The starting design is a 122-residue nanobody against a DUF4440 domain-containing protein from Vibrio. Every structure and change in binding described here is predicted, not measured.

Target: MTNLDLEKLIIEKELSLLTFEVRHSESALKSLLSSEFLEVGASGDYFGLPEVLNELPIQNNWKCHAQDFEFRKLDENIAQLIFRAHITTRDNVVGAYSRRTSIWRLEVDGWKMVYHQGTKVDKFELKP

Starting binder: QVQLQESGGGLVQAGGSLRLSCAAAGRTSEIFGMGWFRQAPGKEREFVGTMLSVDGETYYADSVKGRFIISRDNAKNTVYLQMNSLKPEDTAVYYCAARRFYYNTFSLDIYWGQGTQVTVSS

Numbering is sequential along each chain, with no antibody scheme. The binder's CDR1 and CDR2 lie against the target helix carrying E12, K13 and L15. CDR3 reaches from that helix to the target's K63–Q67 strand and the following loop. All mutations are in the binder.

## Mutant 1

Problem: S53 hydrogen-bonds to target E12, and L108 touches target T19, W62, K63 and C64. Is S53R with L108N predicted to be better, worse or tied?

Solution: Better, so it becomes the running best. R53 keeps only the backbone bond, while N108 hydrogen-bonds to the target backbone at L18 and C64. Those bonds may help, but neither mutation is tested alone.

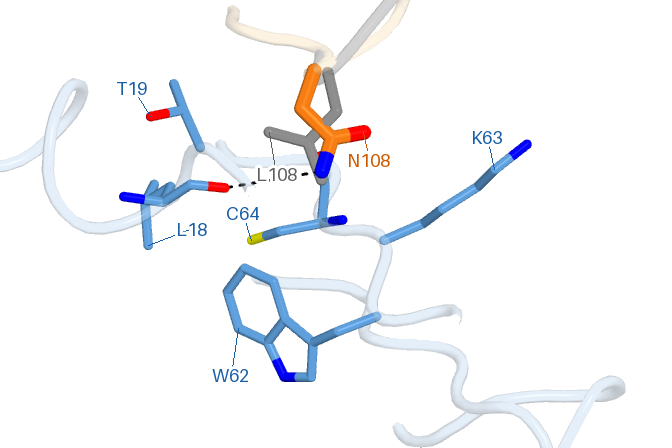
L108N near target L18, T19 and W62–C64, with the old side chain gray, the new orange and the target blue. The close-ups each come from a single predicted structure, whose polar contacts are dashed; only those that persist from model to model count as bonds in the text.

## Mutant 2

Problem: G33 has no lasting contact with the target. Is G33I expected to increase affinity?

Solution: Yes, an increase is expected, and G33I joins the running best. I33 only grazes target S16, while binder F106 gains target T19, so the benefit may be indirect.

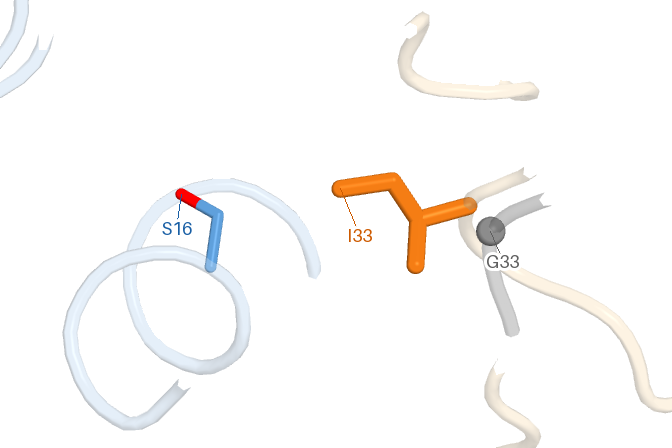
G33I beside target S16.

## Mutant 3

Problem: L52 touches target K13. F106 rests against target L15, L18, T19 and A66. Do L52M and F106I leave predicted affinity intact?

Solution: No, it drops sharply. M52 adds target E12 and S16, but I106 packs only against target L15, and its backbone bond moves from A66 to C64. Isoleucine probably cannot fill the ring's space.

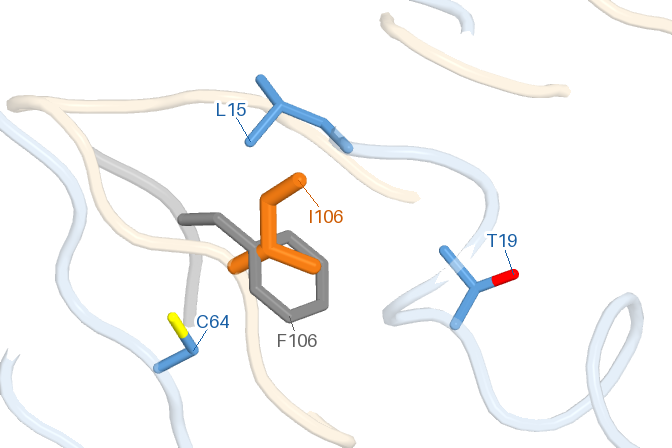
F106I near target L15, T19 and C64, with the old binder overlaid on the new pose.

## Mutant 4

Problem: T105 touches target H65 and Q67, and F106 covers the target's L15–L18 patch. Is T105G with F106W predicted to be better, worse or tied?

Solution: Far worse. W106 still reaches both leucines, but G105 only skims the strand, and binder N104 loses target D68. Added flexibility, added bulk or both may unsettle CDR3.

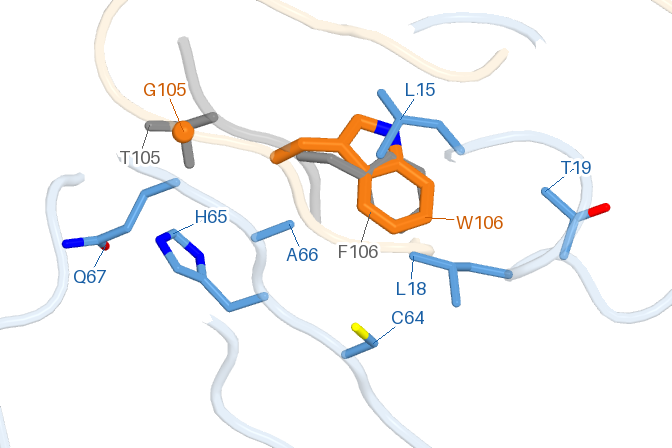
T105G and F106W near target L15, L18, T19 and C64–Q67.

## Mutant 5

Problem: L52 touches target K13, and F101 sits among target I11, L15 and F69. Are L52A and F101H expected to increase affinity?

Solution: No; a large decrease is expected. The pose shifts and A52 loses contact. H101 hydrogen-bonds to target E12 but leaves I11 and F69, suggesting that a polar ring suits this hydrophobic patch poorly.

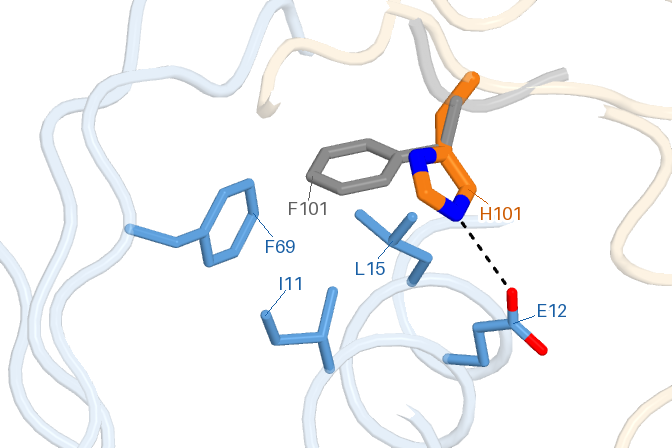
F101H among target I11, E12, L15 and F69.

## Mutant 6

Problem: F106 contacts both target helix and strand, while S107 brushes target C64 and H65. Do F106R and S107W preserve predicted affinity?

Solution: No, it falls steeply. W107 reaches target T19 and F20, but R106 touches only target K63. Vacating the leucine patch is a likely cost.

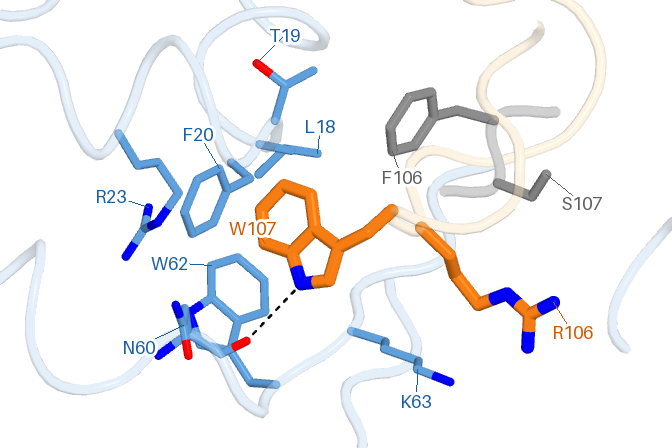
F106R and S107W near target L18, T19, F20 and K63, with the old binder overlaid on the new pose.

## Mutant 7

Problem: T105 lies against target H65 and Q67. Is T105V predicted to be better, worse or tied?

Solution: Far worse. V105 trades those contacts for target K127. Valine resembles threonine with a methyl replacing the hydroxyl, so the hydroxyl probably matters on this polar surface.

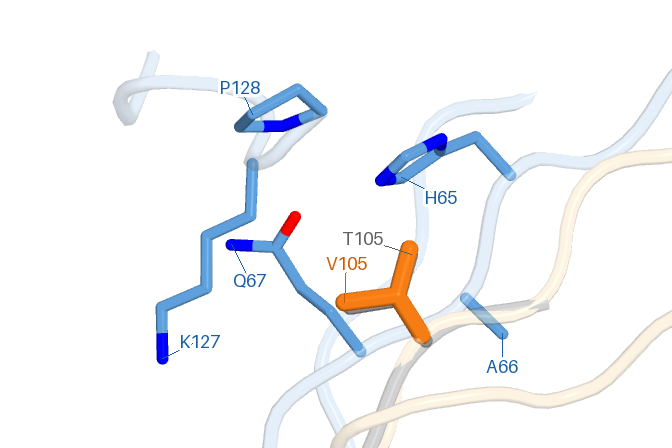
T105V near target H65–Q67, K127 and P128.

## Mutant 8

Problem: N104 touches target D68 and F69 and hydrogen-bonds to their backbone. Is N104G expected to increase affinity?

Solution: No; a decrease is expected. G104 makes only glancing contact and loses the bonds, suggesting that asparagine fastens CDR3 to this loop.

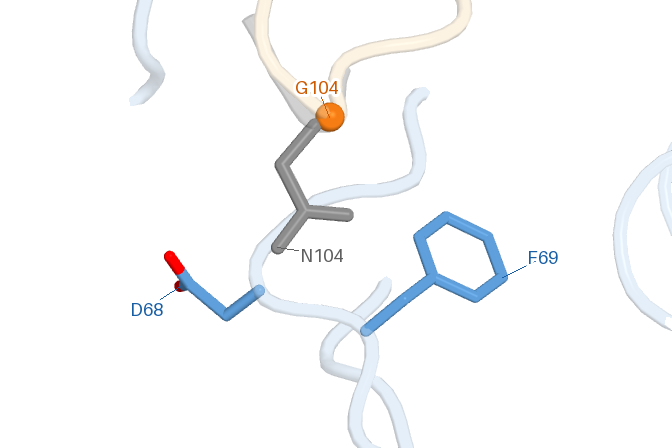
N104G beside target D68 and F69.

## Mutant 9

Problem: L52 touches target K13, and N104 bonds to target D68 and F69. Do L52N and N104K leave predicted affinity intact?

Solution: No, it drops. K104 retains asparagine's contacts, but N52 moves to target E12, which binder V54 releases. Disturbance of CDR2 may contribute.

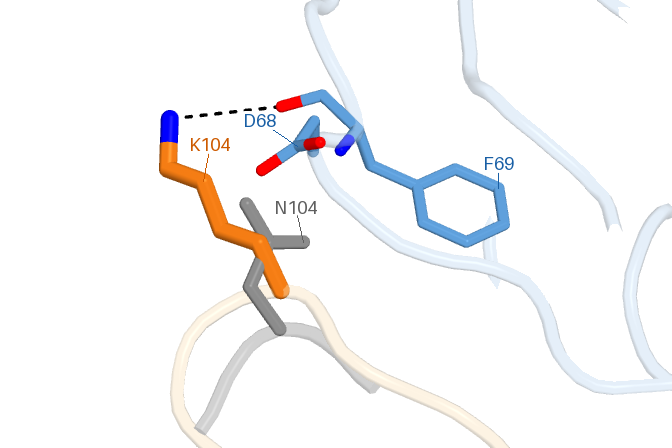
N104K beside target D68 and F69.

## Mutant 10

Problem: I33 grazes target S16, and V54 contacts target K8, L9 and E12. Is I33L with V54I predicted to be better, worse or tied?

Solution: Better, and both mutations enter the running best. L33 reaches target T19 and E21, while I54 keeps valine's partners. Either may fit the helix more closely.

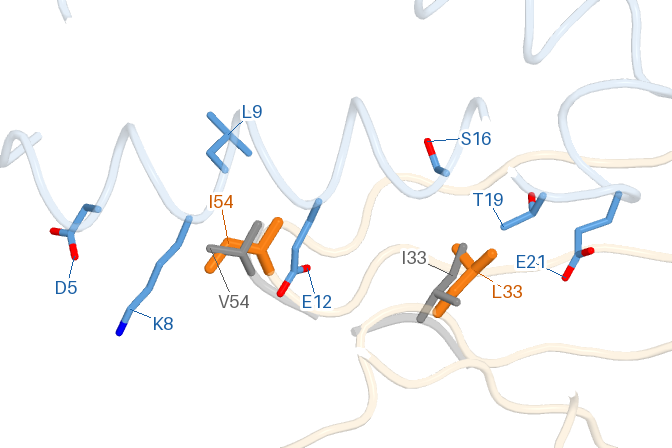
I33L and V54I near target K8, L9, E12, S16, T19 and E21.

## Mutant 11

Problem: L33 rests on target T19 and E21. Is L33F expected to increase affinity?

Solution: No; a decrease is expected. F33 exchanges target T19 for S16, and binder Y60 loses its hydrogen bonds to target S25 and S27. The ring may be too bulky here.

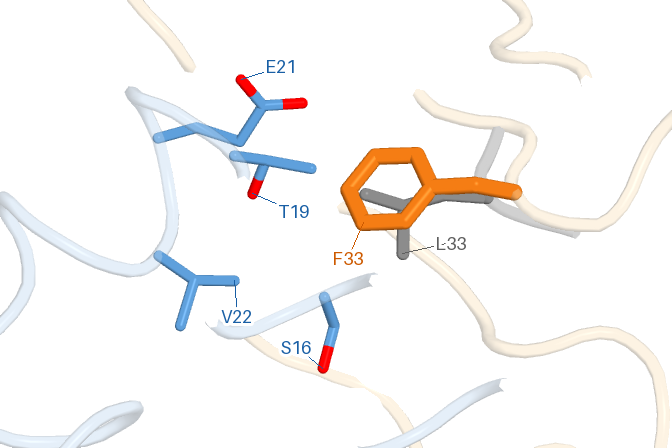
L33F near target S16, T19, E21 and V22.

## Mutant 12

Problem: R99 touches target T19 and forms a salt bridge with target E21. Does R99W leave predicted affinity intact?

Solution: No, it drops sharply. W99 still touches T19, but a neutral ring cannot form the salt bridge, which probably explains the loss.

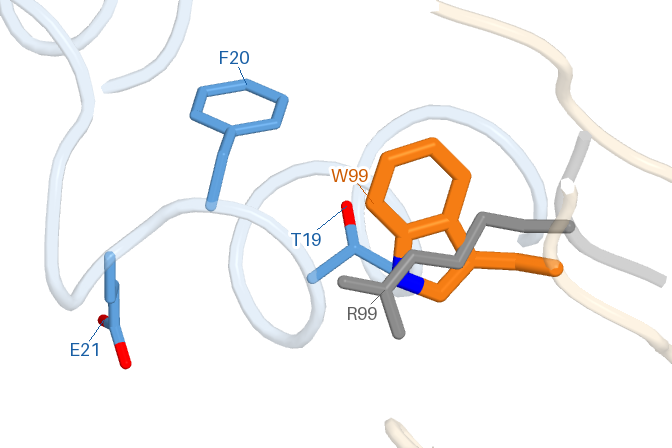
R99W near target T19, F20 and E21.

## Mutant 13

Problem: T105 now touches target Q67 and K127. N108 touches target K63 and bonds to C64. Is T105S with N108Q predicted to be better, worse or tied?

Solution: Roughly tied, so the running best stays. S105 hydrogen-bonds to target H65 and P128, and Q108 to target L18. Keeping a hydroxyl and an amide may explain the tolerance.

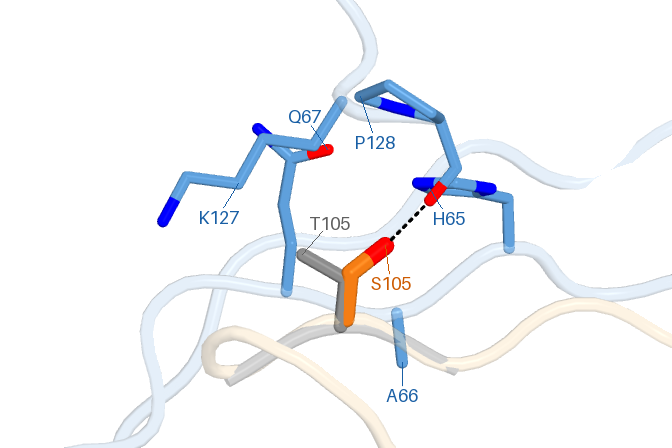
T105S near target H65–Q67, K127 and P128.

## Mutant 14

Problem: N104 bonds to target D68 and F69, and T105 touches target Q67 and K127. Are N104F and T105Q expected to increase affinity?

Solution: No; a large decrease is expected. Q105 hydrogen-bonds to target P128, but F104 only brushes the target. The new bond apparently cannot offset what is lost.

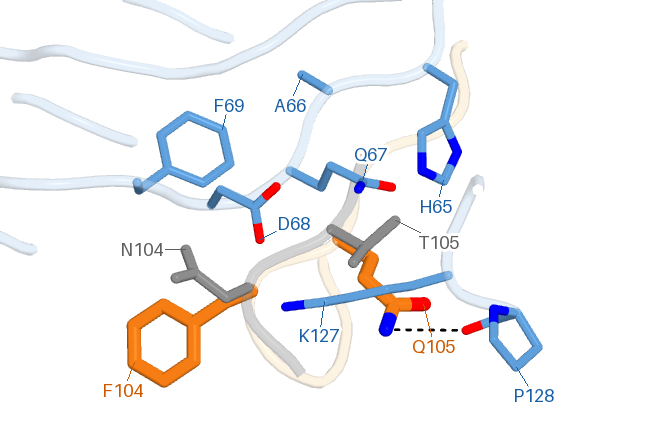
N104F and T105Q near target H65–F69, K127 and P128.

## Mutant 15

Problem: The side chain of N104 hydrogen-bonds to the backbone of target F69. Does N104M preserve predicted affinity?

Solution: No, it drops. M104 keeps the backbone bond to target D68 and reaches target I11, but loses F69. Hydrophobic contact seems a poor substitute for the amide's bond.

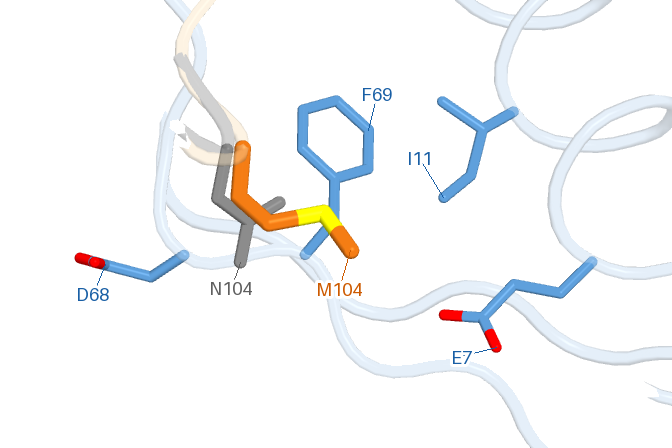
N104M near target E7, I11, D68 and F69.

## Mutant 16

Problem: F32 touches target E12 and L15, and L52 touches target E12 and K13. Is F32R with L52F predicted to be better, worse or tied?

Solution: Far worse. The binder cannot be placed reliably on the target, so contacts offer no explanation.

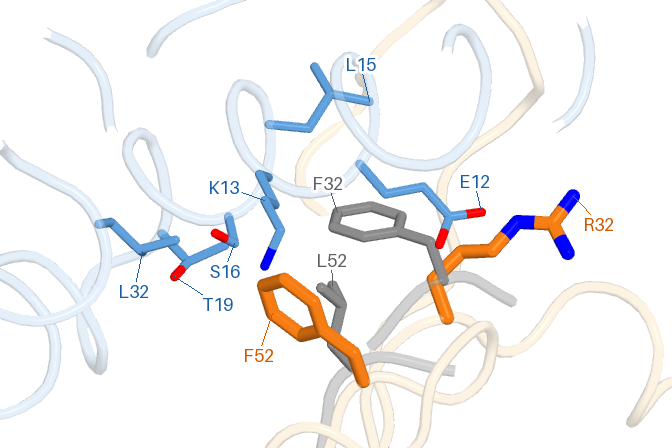
F32R and L52F with target E12, K13, L15 and S16.

## Mutant 17

Problem: N104 bonds to target D68 and F69, and N108 to target C64. Are N104K and N108D expected to increase affinity?

Solution: No; a decrease is expected. K104 keeps only its backbone bond to target D68, and D108 only its contact with target K63. Losing the amides' hydrogen bonds is a plausible cause.

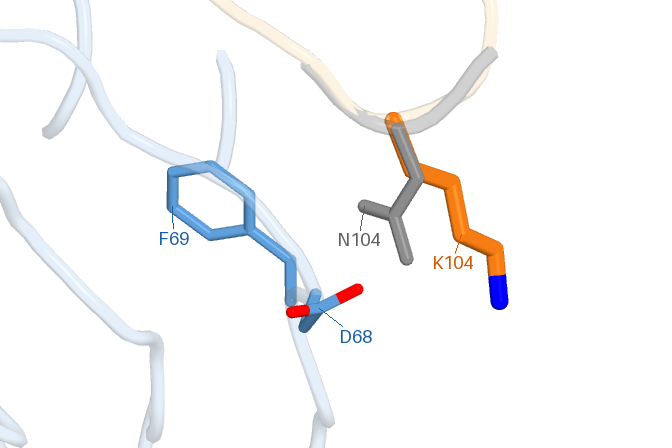
N104K beside target D68 and F69.

## Mutant 18

Problem: L52 touches target E12 and K13, and N104 holds target D68 and F69. Do L52S and N104W leave predicted affinity intact?

Solution: No, it falls steeply. S52 scarcely reaches E12, and W104 leaves the loop for target E7 and I11. Both losses may contribute.

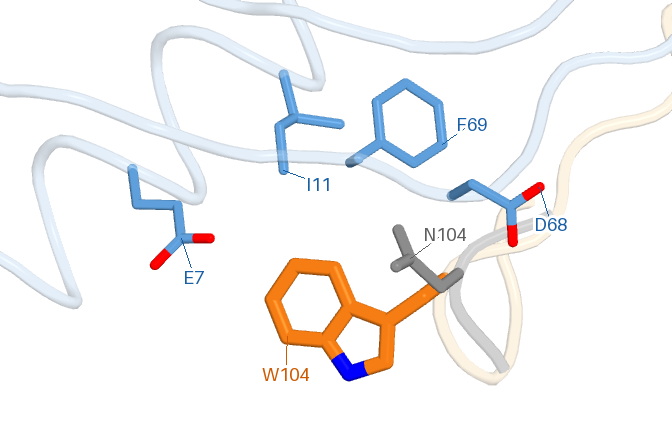
N104W near target E7, I11, D68 and F69.

## What the target favors

The overall best is mutant 10, predicted to bind far better than the start. It carries G33L, S53R, V54I and L108N.

Final binder: QVQLQESGGGLVQAGGSLRLSCAAAGRTSEIFLMGWFRQAPGKEREFVGTMLRIDGETYYADSVKGRFIISRDNAKNTVYLQMNSLKPEDTAVYYCAARRFYYNTFSNDIYWGQGTQVTVSS

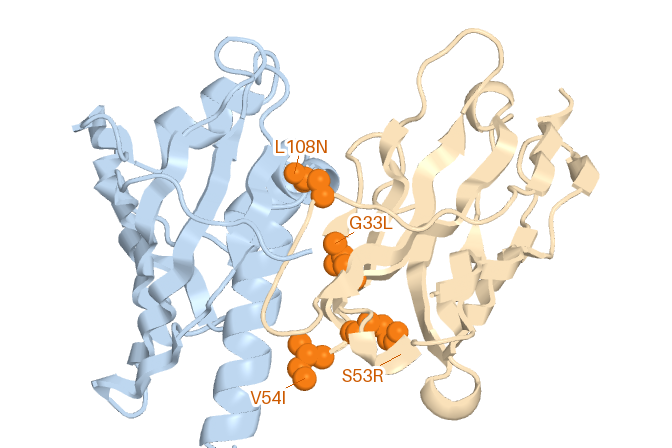
The final complex, with the target pale blue, the binder pale orange and side chains that differ from the start as orange spheres.

The predictions favor phenylalanine at binder positions 101 and 106, covering the target's hydrophobic I11, L15, L18 and F69, although both are changed only alongside other mutations. Along the helix, they favor medium-sized aliphatic side chains at binder positions 33, 52 and 54.

Polar contacts appear just as specific. Binder R99 pairs with target E21, and the unmutated D55 and E57 pair with target K13. In CDR3, the predictions favor asparagine at 104 and a neutral amide at 108, both bonding to target backbone, with a small hydroxyl-bearing residue at 105.

They disfavor phenylalanine at 33, valine at 105, losing the salt bridge at 99, and every replacement tried at 104.